# A nanobody against a bacterial response regulatory domain

The target is a bacterial response regulatory domain-containing protein: MNHKAVPLKRIMCVEDDEDIRQILEIALQHIGQFEILLCENGERALQQVNNFQPDLIMLDVMMPVMDGPSTLTALREIPGGKEIPVIFMTAKVQPSEIKHYLSLGALDVIAKPFDPMTLPQQIETIWGKALRQD

The starting nanobody, numbered sequentially like the target, is: EVQLVESGGGVVQPGGSLRLSCAASGFTFRILGQYWYRQAAGIERELIASIAILDFIKYVDSVKGRFTISRDNSENTMYLQMNSLRAEDTGLYYCATLTWDGGEIEKVWGQGTLVTVSS

Here is the predicted structure of the unmutated complex.
């Protein structure tokens, strides 16, 4: 279908754990062939969003100082970050937690640990579903 | 259990060269990435070079053009060729691997090899 061909190209990932950032790089840049920017915290993400202009932000929920939800709130105050879709990453996948993050406006929630070999496909599925929303 | 052993460190004059090796032994699952870090006295360990699956290679700016990472999968060995060495390259050099076994991700570290660049 031609309308599903809107490309996902640039992904910003906000994650404070170096090992997880390295896994995200392998999964998304090397396997998935996305352009990525890895941010170690929310403050760096706020500083870089206008320069990088991501199509999608992947945002760790639990981070020191500025957690994922707080980072999302701050991103929405920036013109360049106002409309960018967000996917949360979290170790807490209970239904009430997932509903909470979706209520904040996220497209979806991805559980940690994620499978680095299938993460690109998982993201493309979420992306395609979002393009069809009313 | 993967074990990593670095070798090839030593004392060298500025402008000289060294080749570091990182030999992996033990049973390995999937290796996703292999990394060289260095640690100078009083400074946090820094990533300087990486080689990932599909042979994606990256360097930090301070070593680009001087250092070359490579690997020999038949010997389970990664290398760091270090040319045009400078005093600020002095430090303890570590290799690390990032592995995945289908359910868990694990990072394994070597014990380090010392490189001293002295005039």
């Amino acid at each position: 279908m031609n309308h599903k061909a809107v490309p996902l190209k640039r992904i910003m990932c906000v994650e404070d754990d170096e090992d997880i950032r390295q896994i995200l790089e392998i999964a998304l840049q090397h396997i998935g062939q996305f352009e990525i920017l890895l941010c170690e915290n929310g403050e760096r993400a706020l500083q870089q969003v206008n320069n990088f202009q991501p199509d999608l932000i992947m945002l760790d929920v639990m981070m020191p100082v500025m957690d994922g939800p707080s980072t999302l709130t701050a991103l929405r105050e920036i013109p360049g970050g106002k409309e960018i879709p967000v996917i949360f990453m979290t170790a807490k996948v209970q239904p009430s937690e997932i509903k909470h993050y979706l209520s904040l406006g996220a497209l979806d929630v991805i559980a940690k640990p994620f499978d680095p070999m299938t993460l690109p496909q998982q993201i493309e599925t979420i992306w395609g579903k979002a393009l069809r929303q009313d | 259990e993967v074990q990593l052993v670095e070798s090839g460190g030593g004392v060298v004059q500025p402008g000289g060269s060294l080749r570091l090796s990182c030999a992996a032994s033990g049973f390995t699952f999937r290796i996703l990435g292999q990394y060289w870090y260095r640690q100078a006295a009083g400074i946090e360990r820094e990533l300087i070079a990486s080689i990932a699956i599909l042979d994606f290679i990256k360097y930090v700016d301070s070593v680009k053009g001087r250092f070359t990472i490579s690997r020999d999968n038949s010997e389970n060995t990664m290398y760091l060729q270090m040319n045009s060495l400078r005093a600020e390259d002095t430090g303890l050099y570590y290799c690390a691997t990032l592995t995945w076994d289908g359910g868990e991700i694990e990072k394994v570290w070597g014990q380090g090899t010392l490189v001293t660049v002295s005039s």

All structures and outcomes here come from computation, with no affinity ever measured.

## The target's helical surface and neighboring loop

Is changing the binder's lysine 107 to histidine predicted to strengthen or weaken binding? It is predicted to weaken it greatly. Lys107, in CDR3, forms salt bridges with the target's Glu18 and Asp19 and a hydrogen bond with its Gln22. The variant cannot be placed reliably, so its contacts are unknown, but a shorter, mostly neutral histidine probably serves this acidic patch poorly. The starting design remains the current lead, which changes only when a trial improves on it.

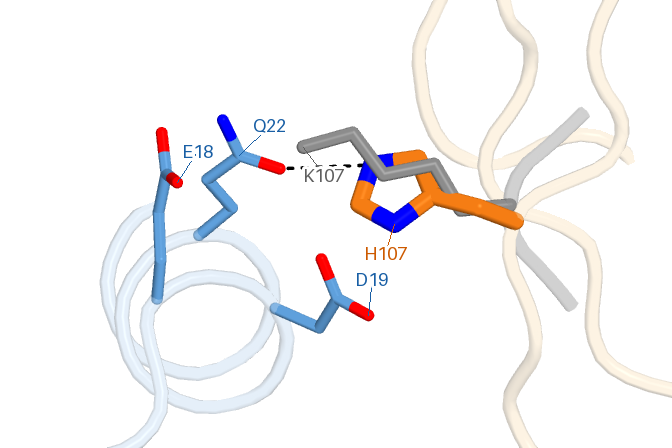
Lysine 107 to histidine, with the old side chain gray, the new one orange and the target's Glu18, Asp19 and Gln22 blue. Only one of the repeated predictions is pictured each time, with dashes for its possible hydrogen bonds; the discussion ignores those that don't recur across predictions.

Is there any binding penalty from changing leucine 54 to asparagine? Yes, a large one is predicted. Leu54, in CDR2, only grazes the target's His30, and no dependable binding position emerges for the variant. So light a contact does not explain so large a loss.

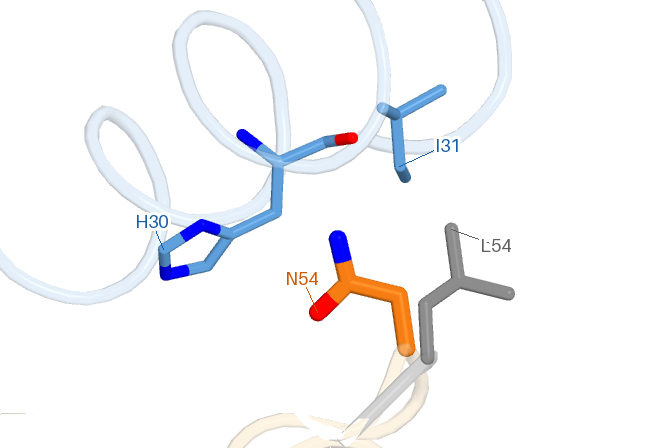
Leucine 54 to asparagine, overlaid on the earlier pose, with the target's His30 and Ile31.

Is binding impaired by changing leucine 32 to glutamine and glycine 103 to glutamine? Yes, predicted binding is badly impaired. Leu32, in CDR1, rests against the target's Ile26 and Pro116, while Gly103, in CDR3, just brushes its Pro113. The variant's placement is uncertain. A polar amide may be a poor replacement for leucine between nonpolar partners, but either substitution could be responsible.

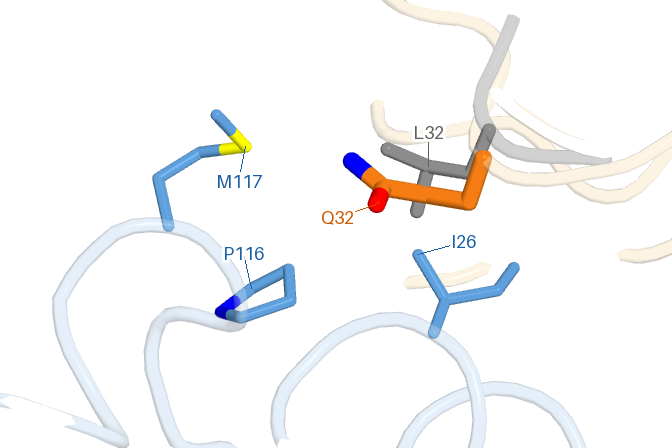
Leucine 32 to glutamine, overlaid on the earlier pose, with the target's Ile26, Pro116 and Met117.

Does changing tryptophan 100 to glutamate strengthen or weaken predicted binding? It weakens it sharply. Trp100, in CDR3, lies against Asp115 and Pro116 in the target's loop. The variant has no convincing fit, plausibly because glutamate removes a broad ring suited to proline and brings negative charge toward an aspartate.

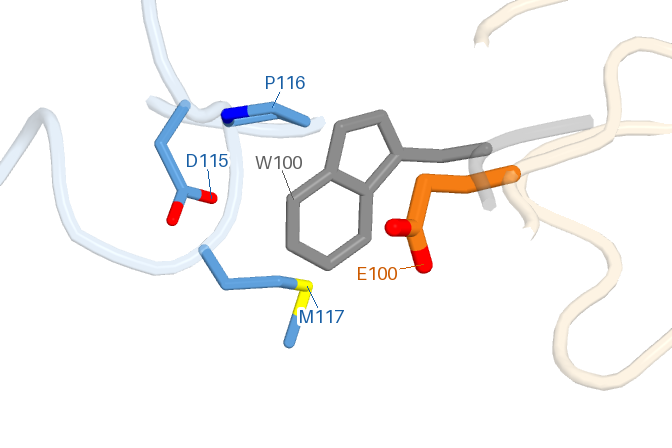
Tryptophan 100 to glutamate, overlaid on the earlier pose, with the target's Asp115, Pro116 and Met117.

Does changing leucine 54 to valine carry a binding penalty? Yes, the prediction shows a clear one. Leucine's faint contact with the target's His30 gives way to an uncertain complex. Valine costs less than asparagine does, suggesting that both nonpolar character and leucine's reach or shape matter here.

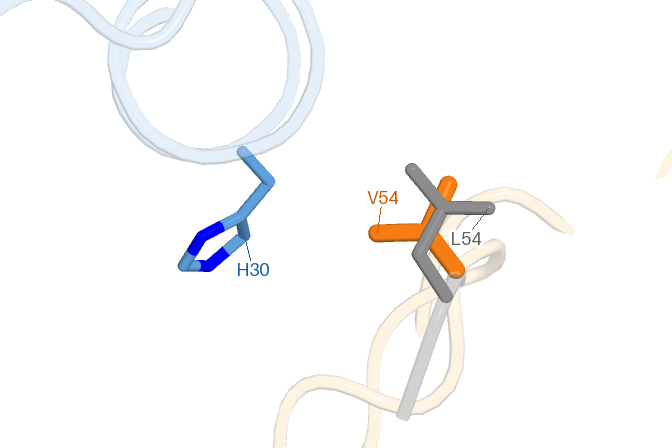
Leucine 54 to valine, with the target's His30.

Does binding suffer on changing glycine 33 to tyrosine and leucine 54 to lysine? Yes, it is predicted to suffer heavily. Gly33, in CDR1, skims the target's Ile26, as Leu54 does its His30, and neither replacement can be located with confidence. Tyrosine might crowd the helix, or lysine's charge might be unwelcome, but the trial cannot separate these effects.

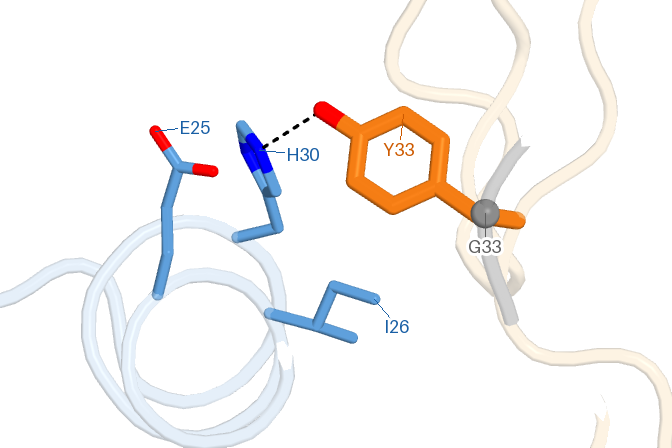
Glycine 33 to tyrosine, with the target's Glu25, Ile26 and His30.

Should we expect stronger or weaker binding from changing phenylalanine 56 to tyrosine and lysine 58 to isoleucine? Much weaker binding is expected. In CDR2, Phe56 leans on the target's His30, and Lys58 forms a salt bridge with its Glu25. The new arrangement is unresolved. Isoleucine cannot keep the charge pair, a plausible cost, though tyrosine's added hydroxyl may also contribute.

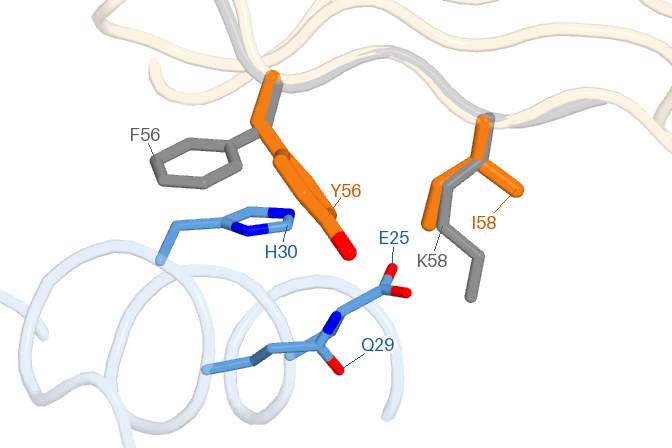
Phenylalanine 56 to tyrosine and lysine 58 to isoleucine, overlaid on the earlier pose, with the target's Glu25, Gln29 and His30.

Is there a cost to changing lysine 107 to glutamine? Yes, a steep one in computed binding. Glutamine could in principle hydrogen bond to the target's Gln22, but it cannot replace the salt bridges to Glu18 and Asp19, and the variant has no trustworthy pose. Polarity alone seems insufficient here.

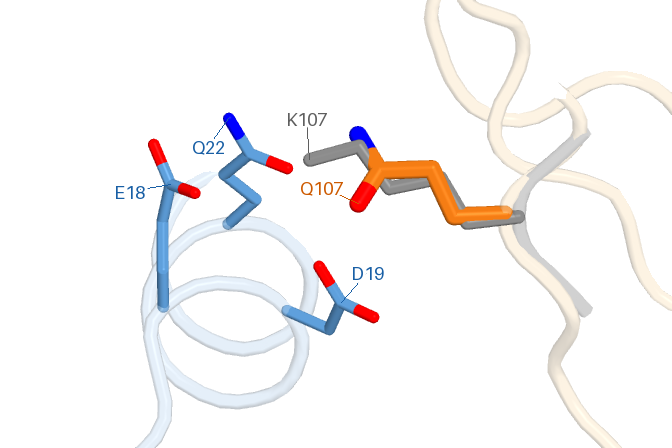
Lysine 107 to glutamine, overlaid on the earlier pose, with the target's Glu18, Asp19 and Gln22.

## The binder's loops, at and beside the interface

Is binding impaired by changing phenylalanine 29 to histidine? Not at all; it is predicted to improve. Neither residue at this CDR1 position makes a lasting contact with the target, so the contacts do not explain the gain, though an effect on loop shape is possible. His29 is carried forward in the current lead.

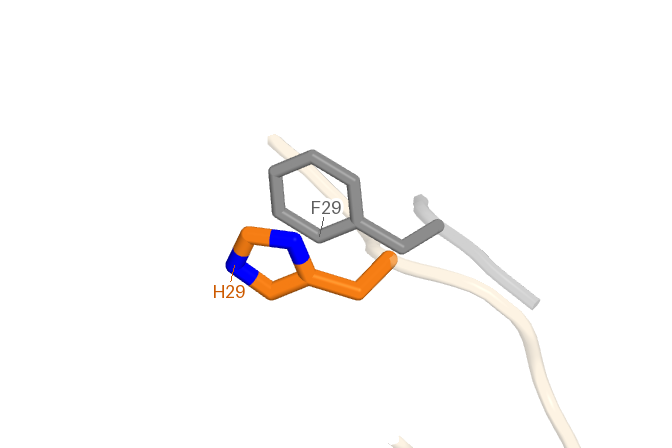
Phenylalanine 29 to histidine, with no target residue near enough to draw.

Which way does predicted binding move on changing isoleucine 53 to leucine and tryptophan 100 to isoleucine? It falls a long way. Ile53, in CDR2, sits snugly against the target's Ile26 and Ile31, whereas leucine only skims those residues and Met117. Trp100 covers the target's Phe114, Asp115 and Pro116 in the current lead, but isoleucine reaches just Pro116. The binder's Lys107 also loses its salt bridge to Glu18. Packing thins at both substituted sites, so neither can take the blame alone.

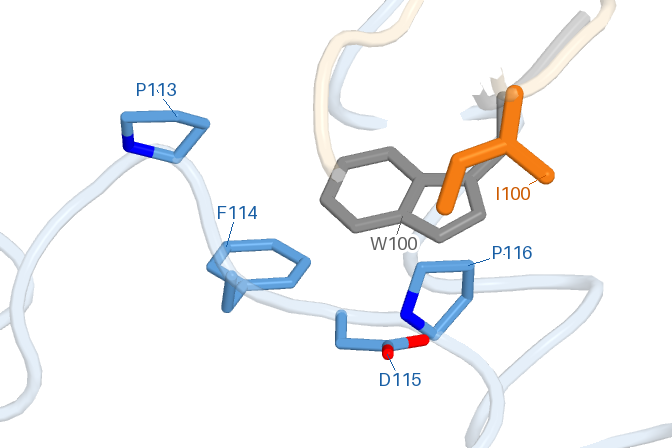
Tryptophan 100 to isoleucine, with the target's Pro113, Phe114, Asp115 and Pro116.

Any binding penalty from changing phenylalanine 56 to threonine and lysine 107 to arginine? Yes, the modelled penalty is severe. The original residues meet the target's His30 and its acidic patch, respectively, and the variant cannot be positioned reliably. Arginine keeps the charge, but its bulkier tip may fit poorly, or threonine may be too polar a partner for His30.

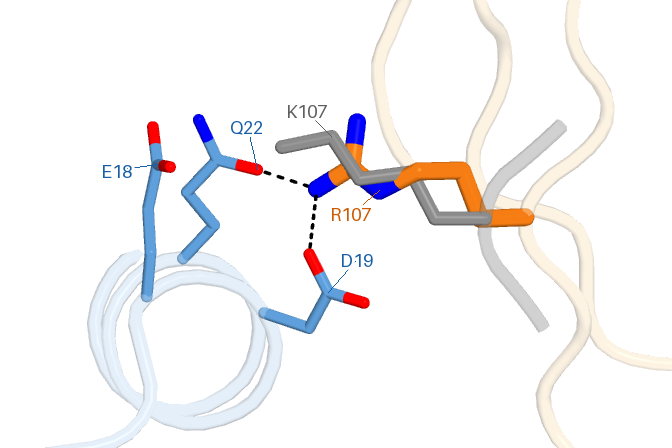
Lysine 107 to arginine, with the target's Glu18, Asp19 and Gln22.

Does changing leucine 98 to isoleucine impair binding? Yes, according to the prediction. Both versions of this CDR3 residue press against the target's Gln22 and Ile23, but the binder's Lys107 loses its salt bridge to Glu18. Branching closer to the backbone may nudge neighboring residues, although the lost bridge need not be the cause.

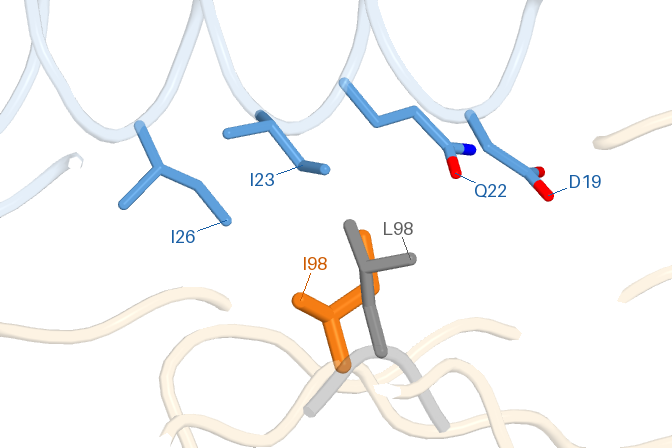
Leucine 98 to isoleucine, with the target's Asp19, Gln22, Ile23 and Ile26.

## Around the target's His30 and Pro113

Is changing phenylalanine 56 to valine and glycine 103 to glutamate predicted to strengthen or weaken binding? Neither; predicted binding stays about the same. Valine keeps the contact with the target's His30, and glutamate, like glycine, only brushes its Pro113. The pair is not adopted.

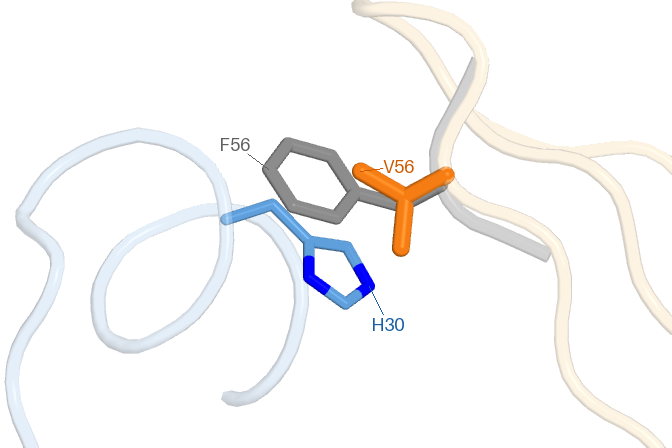
Phenylalanine 56 to valine in the paired variant, with the target's His30.

Is there any penalty from changing phenylalanine 56 to valine alone? None is predicted, and no bonus either. Valine again rests on the target's His30, and the binder's Trp100 gains contact with Pro113. Position 56 apparently needs no aromatic ring, and the comparison suggests that Glu103 makes little difference in the preceding trial. The current lead is unchanged.

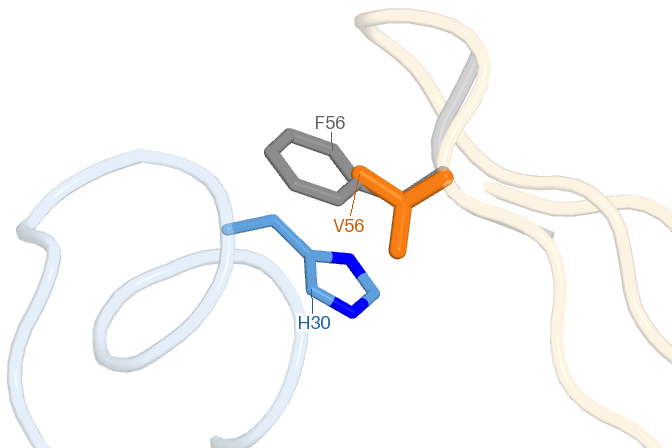
Phenylalanine 56 to valine alone, with the target's His30.

Is binding impaired by changing isoleucine 105 to tyrosine? No, predicted binding is enhanced. Ile105, in CDR3, contacts the target's Ile23. Tyrosine keeps that contact, extends to Pro113, Phe114 and Pro116, and hydrogen bonds to the backbone of Phe114. The gain likely comes from a ring that spans helix and loop, with a hydroxyl able to anchor it. Tyr105 joins the current lead.

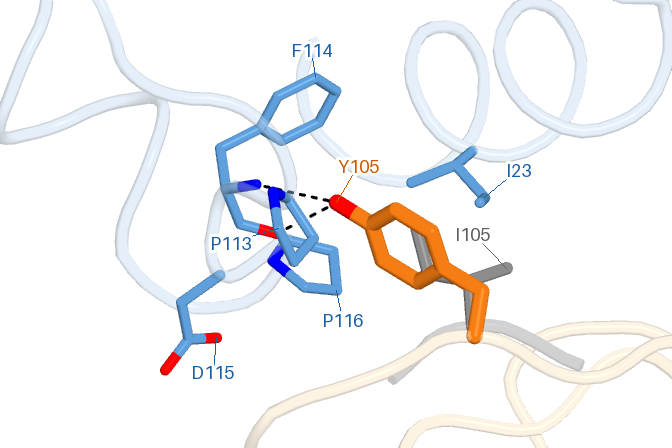
Isoleucine 105 to tyrosine, with the target's Ile23 and Pro113 through Pro116.

## Around the target's Ile26

Does changing glycine 33 to isoleucine and phenylalanine 56 to valine strengthen or weaken predicted binding? It strengthens it. Where glycine hardly reaches the target's Ile26, isoleucine settles against both Ile26 and Gln22, while valine maintains the His30 contact. The binder's Leu54 now meets His30 firmly, its Tyr35 trades packing against Gln22 for a hydrogen bond to Asp19, and its framework Tyr37 lets go of Glu18.

Since Val56 alone is neutral in the earlier design, Ile33 probably supplies the gain by filling space over the helix. Both substitutions enter the current lead.

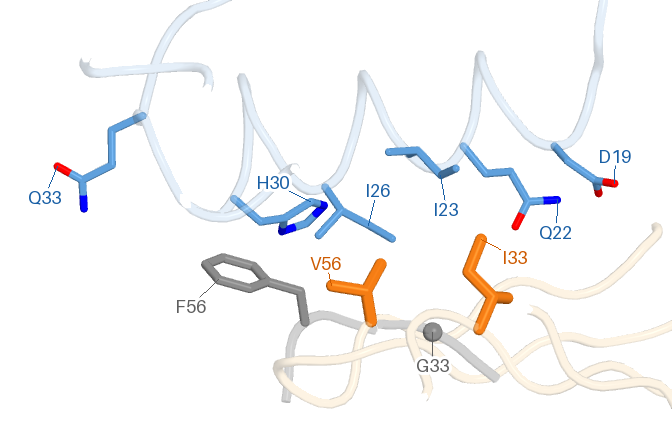
Glycine 33 to isoleucine and phenylalanine 56 to valine, with target residues including Asp19, Gln22, Ile26 and His30.

Does changing alanine 52 to aspartate bring a binding penalty? Yes, a penalty is predicted. Both residues at this CDR2 position lie against the target's Ile26, but with aspartate the binder's neighboring Ile53 loses its own contact there. Placing a charge against a nonpolar side chain probably outweighs the gains elsewhere: the binder's Leu32 meets Ile23, its Trp100 meets Pro116, and its Ser50 hydrogen bonds to Gln22. Ala52 stays.

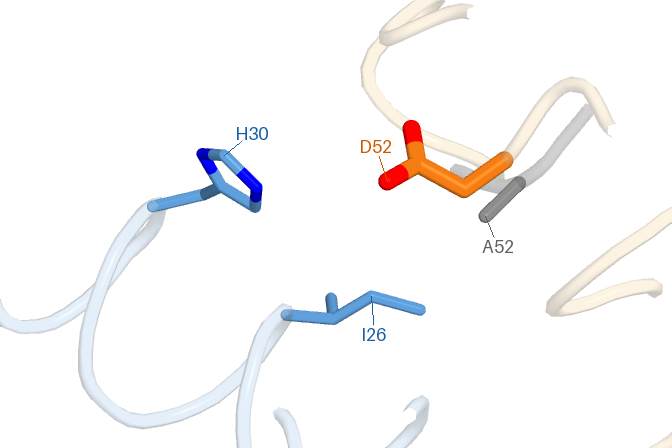
Alanine 52 to aspartate, with the target's Ile26 and His30.

## The whole interface

The best design overall carries His29, Ile33, Val56 and Tyr105. Its complex is modelled with confidence, and it is predicted to bind far better than the starting nanobody.

Its sequence is: EVQLVESGGGVVQPGGSLRLSCAASGFTHRILIQYWYRQAAGIERELIASIAILDVIKYVDSVKGRFTISRDNSENTMYLQMNSLRAEDTGLYYCATLTWDGGEYEKVWGQGTLVTVSS

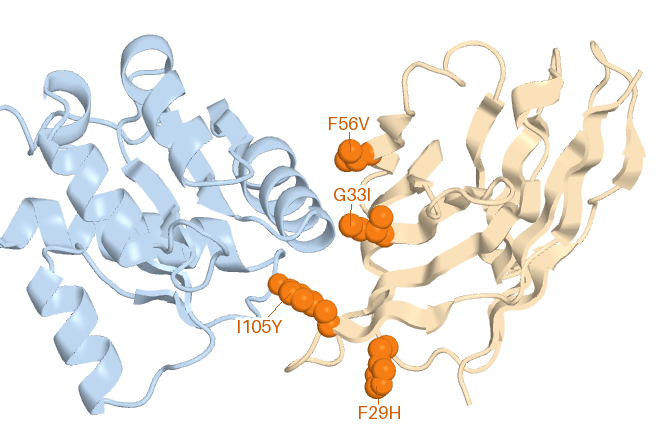
The final complex, with the target pale blue, the binder pale orange and side chains that differ from the start as orange spheres.

The predictions favor nonpolar cover over the target's helical surface. The binder's Ile33, Ala52 and Ile53 gather around Ile26, its Leu98 meets Ile23, and its Leu54 and Val56 meet His30. Shape appears to matter, since leucine fares better than valine at 54 and isoleucine at 98, while position 56 accepts either phenylalanine or valine.

Along the target's proline-containing loop, they favor large aromatics: Trp100, and Tyr105 with its hydrogen bond to the target's backbone. The binder's Leu32 adds contact with Pro116. Lysines answer the target's acidic residues, with Lys58 pairing with Glu25 and Lys107 with Asp19, though the final design does without the Glu18 bridge. His29 is favored for reasons the contacts do not reveal.

The predictions argue against acidic side chains at binder positions 52 and 100, asparagine at 54, and histidine or glutamine in place of Lys107. The pattern they favor is to keep those lysines while extending close packing across the helix and onto the loop.